A nanobody against a phosphoribulokinase/uridine kinase domain protein

The target was a phosphoribulokinase/uridine kinase domain-containing protein from leotiomyceta.

Target sequence: MFSSLSPPKARFDSSRSSSPQESKRIVVGIAGVPGSGKTTLASLTAARVNELYLESHRDEDPVAVAVPMDGFHYTREHLAGMANAAEAIHRRGAAFTFDAEGFRRLIESLTAPESKTVTAPSFDHATKDPVADAITIPPSTRIVLVEGNYCALDKPVWRDAAALLTERWFIDTPPSLAHQRLATRHLASGIVATAEEGWARATGPDDLNAQEIRACRLPCDEVLLIT

Starting nanobody, numbered sequentially along its chain: QVQLVESGGGLVQAGGSLRLSCAASGRTSIIYAMGWFRQAPGKERESVAAINWRSGNTHYADSVKGRFTISRDNSKNTVYLQMNSLKPEDTAVYYCAAAGSYSISDEDAYIYWGQGTQVTVSS

Predicted starting complex, target first:
């Protein structure tokens, strides 16, 4: 668990300041390999930004939210219908098994000059499928922390989404720690039945995804070392 | 700061029911999701049920679907877990948790945790 991580306070204070002339959201992408701690960092950061904001804006709505990329997984039905279905099912979690165009459209909507209510899908870990429009981001949310493996990926469509982000952050996690965390999560979530199966998945298909993430990483405004 | 306090655990016979409560205090306006997790002796902690604090959308583990119901009372900053048709396999320490994100079925999003309440189901 990453409960001891401290969010970069100075960066978030700067993110709260929006220019009156532009009136658009600050959208930060938090990327990293599977098991790197993106979800925890995003959740902690959003909570900390809101605590700071509400200290001087008592009785207002929270200003920040964390939103996962995992709602952009293609459904299992979609994967089964692909030309390379066997590979897609085996490699679920790889960049090509996500709806990159849908993700790009989300980031475009979030960063639009006139802020509107934006919806995003969520991922249901029990059914292993996304749920459309499960997340609602009102115009009052001025800071969005989008976390996902591919938020900084230098590949077609993904790079277009990444270019729209206000900032990109990357979590630099030792591979052994990332493998450990991921194997434990696979067992706890029921993706696998044994610890041995969890380790095999973390060091197999998940590690292939990690290799792509590292090899094709765009420049990031922050690189956060987890030790 | 958010603090979570569970209550309602205890000993119950198989087939019985219990209702767990989790009261949140402190700066609760920063909470986006709440959930219940459990850990049996010698096992990994696992997700049981979760609720999106804003929309009310819910998530359940397959092992409890149809038997357990998560609900919320935002005016009391409280989430409940109604546990029906209890089985000896439901014996565990049950933890309440809260997240600053909408990843309601992902344990990694939960950054505030209660101390836990014991549930024991006897055969």
């Amino acid at each position: 668990m990453f409960s001891s991580l401290s969010p970069p306070k100075a960066r978030f204070d700067s993110s709260r300041s929006s220019s009156p002339q532009e009136s658009k959201r600050i959208v930060v992408g938090i990327a990293g390999v599977p098991g790197s701690g993106k979800t925890t960092l995003a959740s902690l950061t959003a909570a900390r930004v809101n605590e700071l904001y509400l200290e001087s804006h008592r009785d207002e709505d929270p200003v920040a939210v964390a939103v996962p990329m995992d709602g952009f997984h293609y459904t299992r039905e979609h994967l089964a219908g692909m030309a390379n279905a066997a590979e897609a099912i085996h490699r679920r979690g790889a960049a090509f098994t996500f709806d990159a165009e849908g993700f790009r459209r989300l980031i475009e909507s979030l960063t639009a000059p006139e802020s509107k209510t934006v919806t995003a899908p969520s991922f249901d870990h029990a059914t292993k499928d996304p749920v459309a429009d499960a997340i609602t981001i009102p115009p009052s949310t001025r800071i969005v922390l989008v976390e996902g493996n591919y938020c900084a990926l230098d590949k077609p469509v993904w790079r277009d989404a990444a270019a729209l982000l206000t900032e990109r952050w990357f979590i630099d996690t030792p591979p052994s720690l990332a493998h450990q965390r991921l194997a434990t999560r696979h067992l706890a979530s029921g993706i696998v039945a044994t610890a041995e199966e969890g380790w095999a998945r973390a060091t197999g298909p998940d590690d292939l995804n990690a290799q792509e993430i590292r090899a094709c990483r765009l420049p990031c405004d922050e690189v956060l070392l987890i030790t | 700061q958010v603090q979570l306090v569970e209550s309602g655990g205890g000993l119950v016979q198989a087939g019985g029911s219990l209702r767990l409560s989790c009261a949140a205090s402190g700066r609760t306006s920063i909470i986006y999701a709440m959930g219940w997790f459990r850990q049996a002796p010698g096992k990994e902690r696992e997700s049981v049920a979760a609720i999106n604090w804003r929309s009310g959308n819910t998530h359940y583990a397959d092992s409890v679907k149809g038997r357990f119901t998560i609900s919320r009372d935002n005016s009391k900053n409280t989430v409940y877990l109604q546990m029906n048709s209890l089985k000896p396999e439901d014996t565990a320490v049950y933890y309440c948790a809260a997240a600053g994100s909408y990843s309601i079925s992902d344990e990694d999003a939960y950054i505030y945790w209660g101390q836990g309440t014991q549930v024991t189901v006897s055969s």

All structures and binding changes here were predicted by computer, not measured.

The first variant put valine in place of the nanobody's Ser29, which grazed target Leu54 and Pro62, and leucine in place of Ile111, which rested against target Ser43 and Leu44. It scored far below the starting parent sequence. Both new residues kept those neighbors, but hydrogen bonds to target Glu51 and Ser43 disappeared elsewhere, suggesting that altered side-chain branching disturbed the fit.

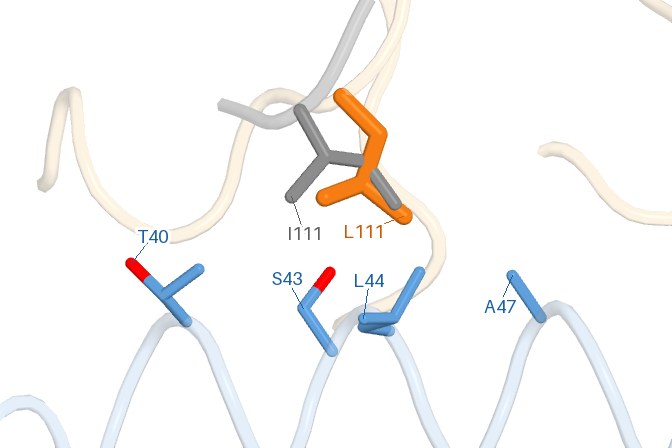
Leucine in place of Ile111 near target Ser43 and Leu44, with the old side chain gray, the new one orange and target residues blue. These views use one predicted model apiece and draw its polar contacts as dashes; the description keeps to bonds found in a majority of the models.

Next came glutamate in place of Asp106, which lay near the like-charged target Asp70, and asparagine in place of Tyr110, which had no stable target contact. This variant ranked far lower. It could not be placed reliably on the target, leaving the cause unclear.

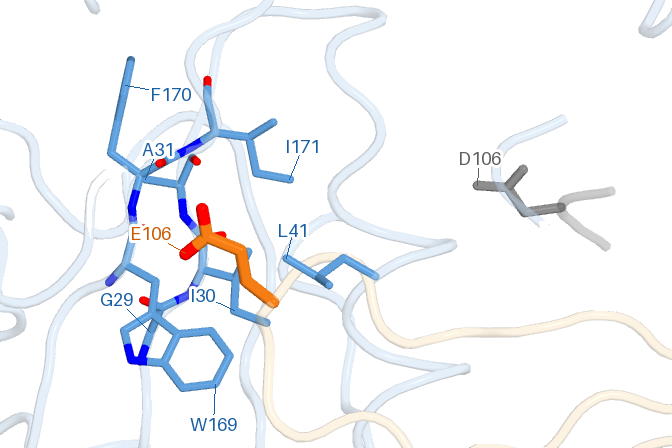
Glutamate in place of Asp106, overlaid on the parent's pose, with target Ala31, Leu41 and Trp169.

Serine in place of Asp106 was then paired with phenylalanine in place of Arg54, which skimmed target Pro62. The pair was predicted to weaken binding greatly. Ser106 only brushed target Thr39, and Phe54 found no lasting partner. Any relief of charge repulsion was apparently outweighed.

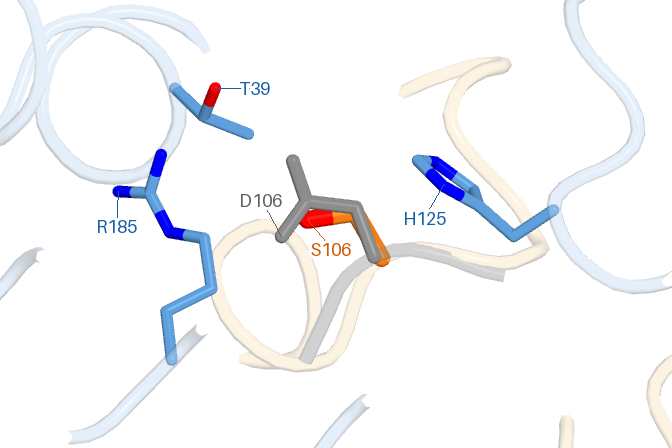
Serine in place of Asp106, with target Thr39, His125 and Arg185.

The nanobody's Asp108 touched target Thr39, hydrogen-bonded through its backbone to Thr40 and formed a salt bridge with Arg185. Leucine in place of Asp108, with phenylalanine in place of Tyr110, scored far below the parent sequence. Leu108 still reached those residues but could not pair with the arginine's charge, a plausible cost. Phe110 remained disengaged.

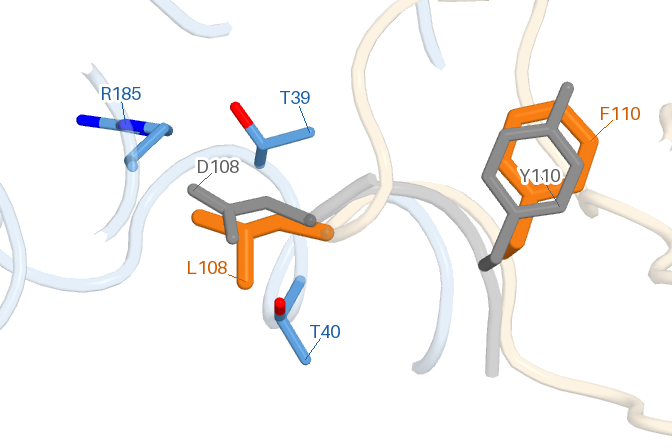
Leucine in place of Asp108 and phenylalanine in place of Tyr110, with target Thr39, Thr40 and Arg185.

In the nanobody's first binding loop, CDR1, Tyr32 lay against target Pro62 and Val65 and hydrogen-bonded to the Ala64 backbone. Tryptophan in place of Tyr32, together with leucine in place of Ser29, ranked lower. Trp32 kept the bond but left Pro62, while Leu29 grazed that proline, Leu54 and Glu60 on the target. Two enlarged side chains may have crowded this patch.

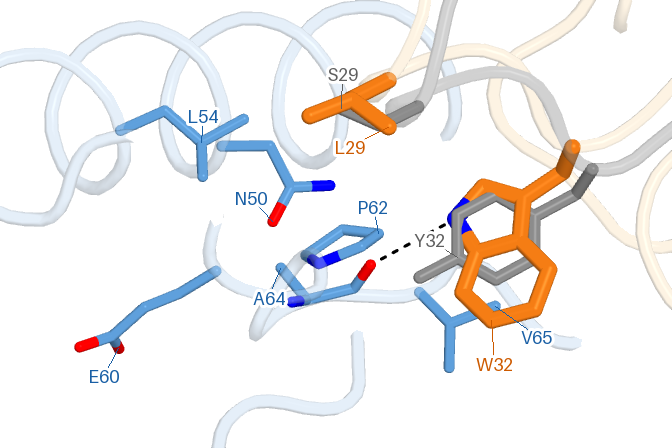
Tryptophan in place of Tyr32 and leucine in place of Ser29, with target Leu54, Pro62, Ala64 and Val65.

The same patch was probed by aspartate in place of Tyr32, alongside phenylalanine in place of Ile111, the neighbor of target Ser43 and Leu44. Predicted binding weakened sharply. Phe111 kept those contacts, but Asp32 lost the Ala64 bond and scarcely reached Val65. A short, charged side chain probably covered this nonpolar surface poorly.

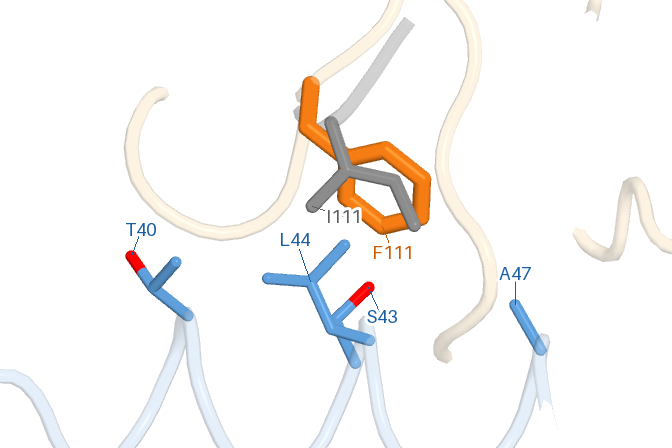
Phenylalanine in place of Ile111, with target Thr40, Ser43, Leu44 and Ala47.

In CDR2, asparagine went in place of Ser55, which had no consistent contact, and tyrosine in place of His59, which hydrogen-bonded to target Asp124 and touched Ala126. The variant ranked higher and became the parent sequence. Asn55 gained a hydrogen bond to the target's Ala134 backbone, while Tyr59 kept Ala126 but gave up the Asp124 bond. Either the new bond or the broader ring could have helped.

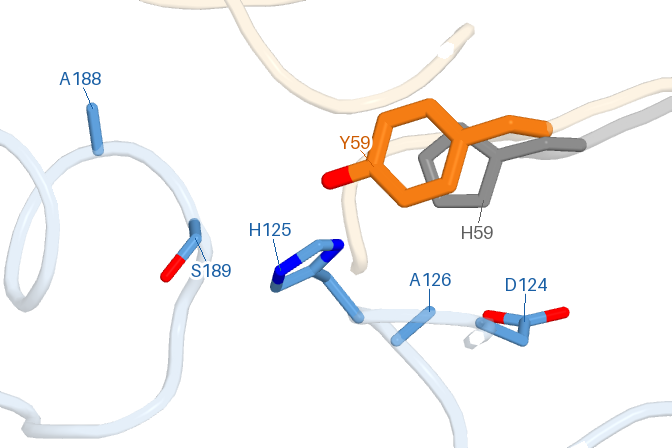
Tyrosine in place of His59, with target Asp124, His125 and Ala126.

Serine then returned in place of Asn55, with glutamine in place of Tyr102, a CDR3 residue that contacted target Val65 and Ile135 and shared a backbone hydrogen bond with Ala66. The variant scored about level with the parent sequence, which was retained. The Ala134 bond vanished, and Gln102 kept Ile135 while trading Val65 and Ala66 for a bond to the Thr136 backbone. Gains and losses may have cancelled, but neither Asn55 nor the ring at 102 looked essential.

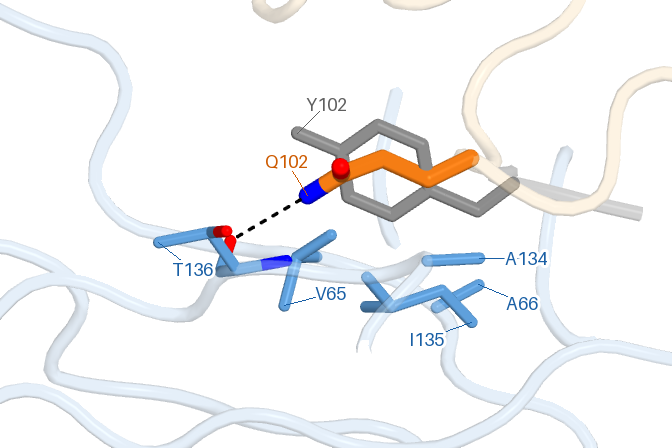
Glutamine in place of Tyr102, with target Val65, Ala66, Ile135 and Thr136.

Lysine in place of Tyr59, beside target Ala126, came with serine in place of Asp108, the partner of target Arg185. Together they were predicted to weaken binding. Lys59 lay against target Asp124 without a salt bridge, and Ser108 held Thr39 and Thr40 but lost Arg185. Again, the missing charge pair was a likely contributor.

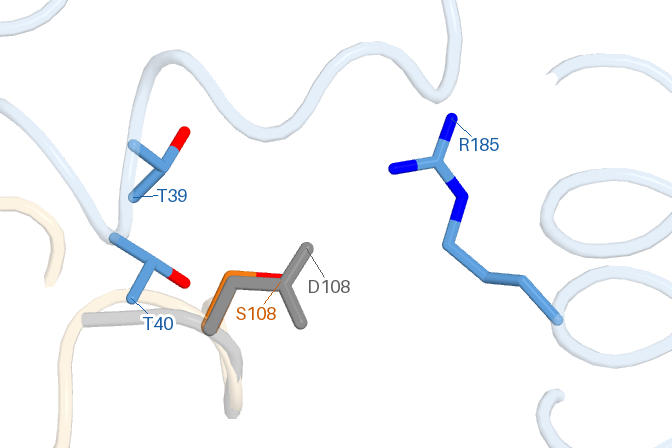
Serine in place of Asp108, with target Thr39, Thr40 and Arg185.

The following variant had isoleucine in place of Ser101, then touching target Ser43, and proline in place of Asp106, then skimming target Thr39. It ranked far lower, and no dependable pose emerged. Added bulk or proline's rigid backbone might have distorted CDR3.

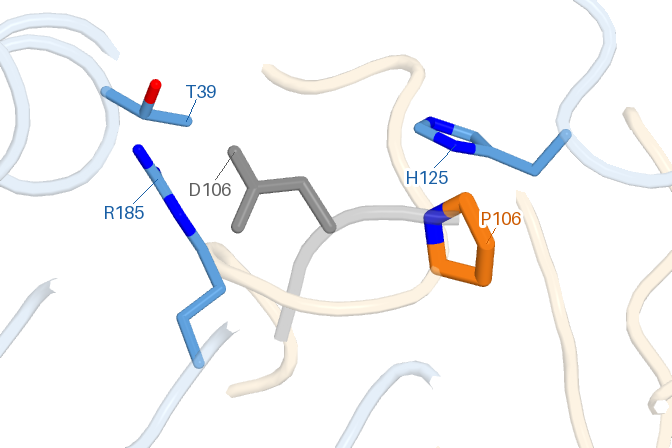
Proline in place of Asp106, with target Thr39, His125 and Arg185.

The nanobody's Gly100 hydrogen-bonded through its backbone to target Ser43. Alanine in place of Gly100, with glycine in place of Ser29 at the fringe of target Leu54 and Pro62, scored above the parent sequence, and both swaps were carried forward. Ala100 kept its bond, nestled against target Ala46 and Ala47 and added a backbone bond with Ala66. Its methyl group probably filled a small gap, although Gly29, whose contacts were unchanged, may have contributed.

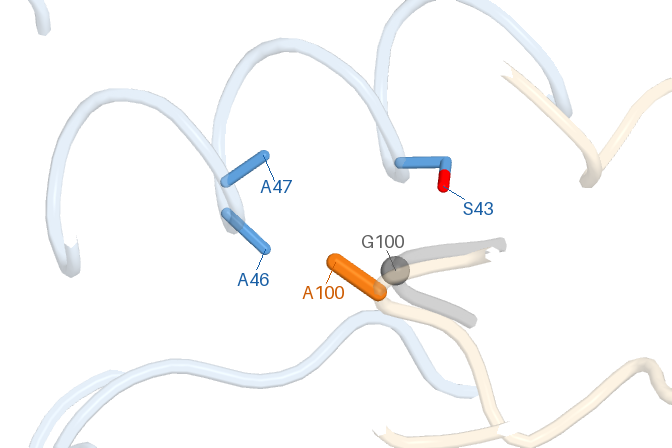
Alanine in place of Gly100, with target Ser43, Ala46 and Ala47.

Aspartate in place of that Ala100 was combined with serine in place of Asn55, still bonded to target Ala134. Predicted binding was much weaker, with no trustworthy pose. Since Ser55 had been tolerated before, the likelier cause was a charge forced against the target's alanines.

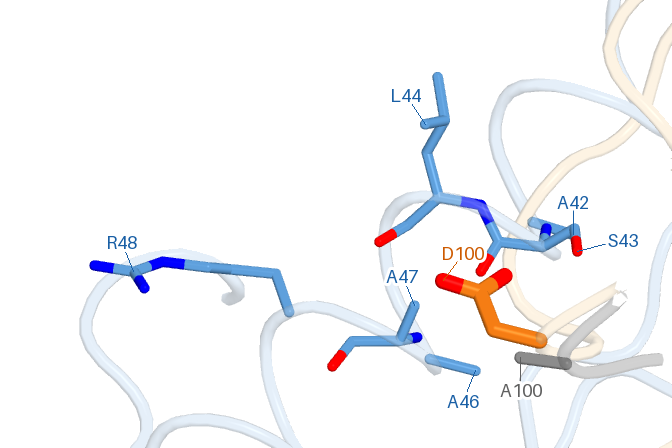
Aspartate in place of Ala100, overlaid on the parent's pose, with target Ser43, Ala46 and Ala47.

The nanobody's Ser105 hydrogen-bonded to target His125 and the Phe123 backbone. Tyrosine in place of both Ser105 and the salt-bridging Asp108 ranked far lower. The pose was too uncertain to read, but large rings presumably could not reproduce those short polar links.

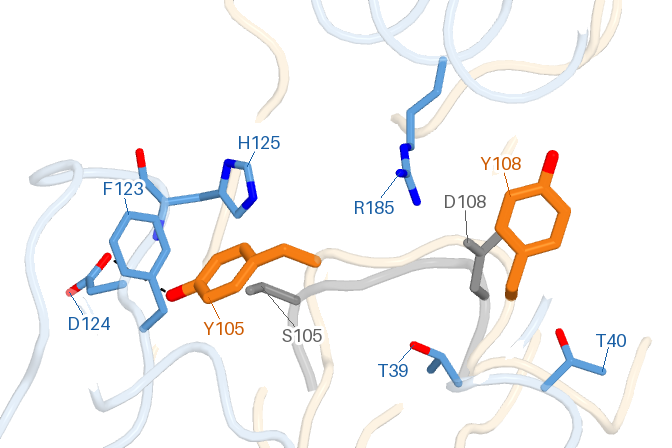
Tyrosines in place of Ser105 and Asp108, with target Phe123, His125 and Arg185.

Tryptophan was tried again in place of Tyr32, which touched target Pro62, Ala64 and Val65, now with leucine in place of Tyr102, beside target Val65 and Ile135. This variant scored above the parent sequence and replaced it. Trp32 kept Pro62, Val65 and the Ala64 bond and also reached target Pro138. Leu102 preserved the tyrosine's contacts, while Asn55 lost its bond. Tryptophan may have fitted better with glycine at 29 than with leucine, though other positions differed too.

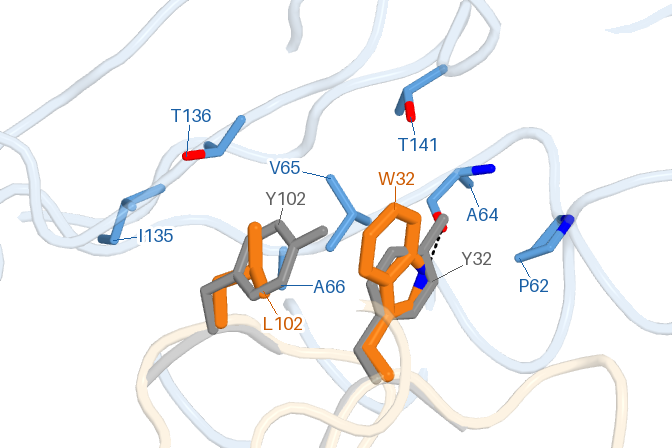
Leucine in place of Tyr102 and tryptophan in place of Tyr32, with target Pro62, Val65 and Ile135.

Histidine then went in place of Gly29, at the edge of target Leu54 and Pro62, and methionine in place of Leu102, against target Val65 and Ile135. The variant ranked lower. Met102 made the same contacts, and His29 leaned on Leu54, but the nanobody's Arg27 lost a hydrogen bond to the target's Glu51 backbone. Bulk at 29 may again have unsettled CDR1.

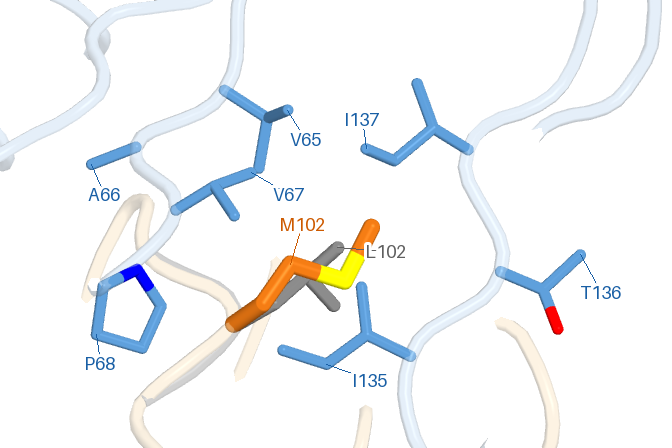
Methionine in place of Leu102, with target Val65, Ala66 and Ile135.

The best design therefore carried Gly29, Trp32, Asn55, Tyr59, Ala100 and Leu102. It ranked far higher than the start, with a confidently predicted interface.

Its sequence: QVQLVESGGGLVQAGGSLRLSCAASGRTGIIWAMGWFRQAPGKERESVAAINWRNGNTYYADSVKGRFTISRDNSKNTVYLQMNSLKPEDTAVYYCAAAASLSISDEDAYIYWGQGTQVTVSS

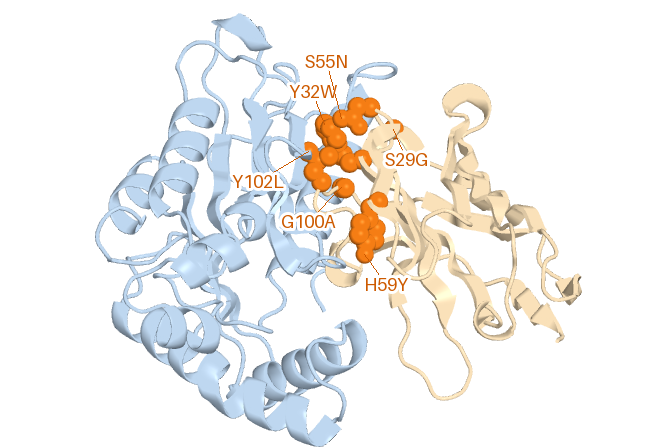
The final complex, with the target pale blue, the nanobody pale orange and side chains that differ from the start as orange spheres.

For this target, the predictions favored close nonpolar packing: a large aromatic at nanobody position 32 over target Pro62, Val65 and Pro138, alanine at 100 against Ala46 and Ala47, and leucine at 102 against Val65 and Ile135. They also favored tyrosine at 59 beside target Ala126 and isoleucine at 111 on Ser43 and Leu44. The polar anchors to keep were the nanobody's Asp108, paired with target Arg185, and Ser105, bonded to Phe123 and His125.

The predictions argued against larger side chains at 29, aspartate at 32 or 100, and replacing Asp108. Every variant replacing Asp106 also ranked far lower, despite the like charge on nearby target Asp70. Because the swaps all came in pairs, these preferences remain inferences about each position.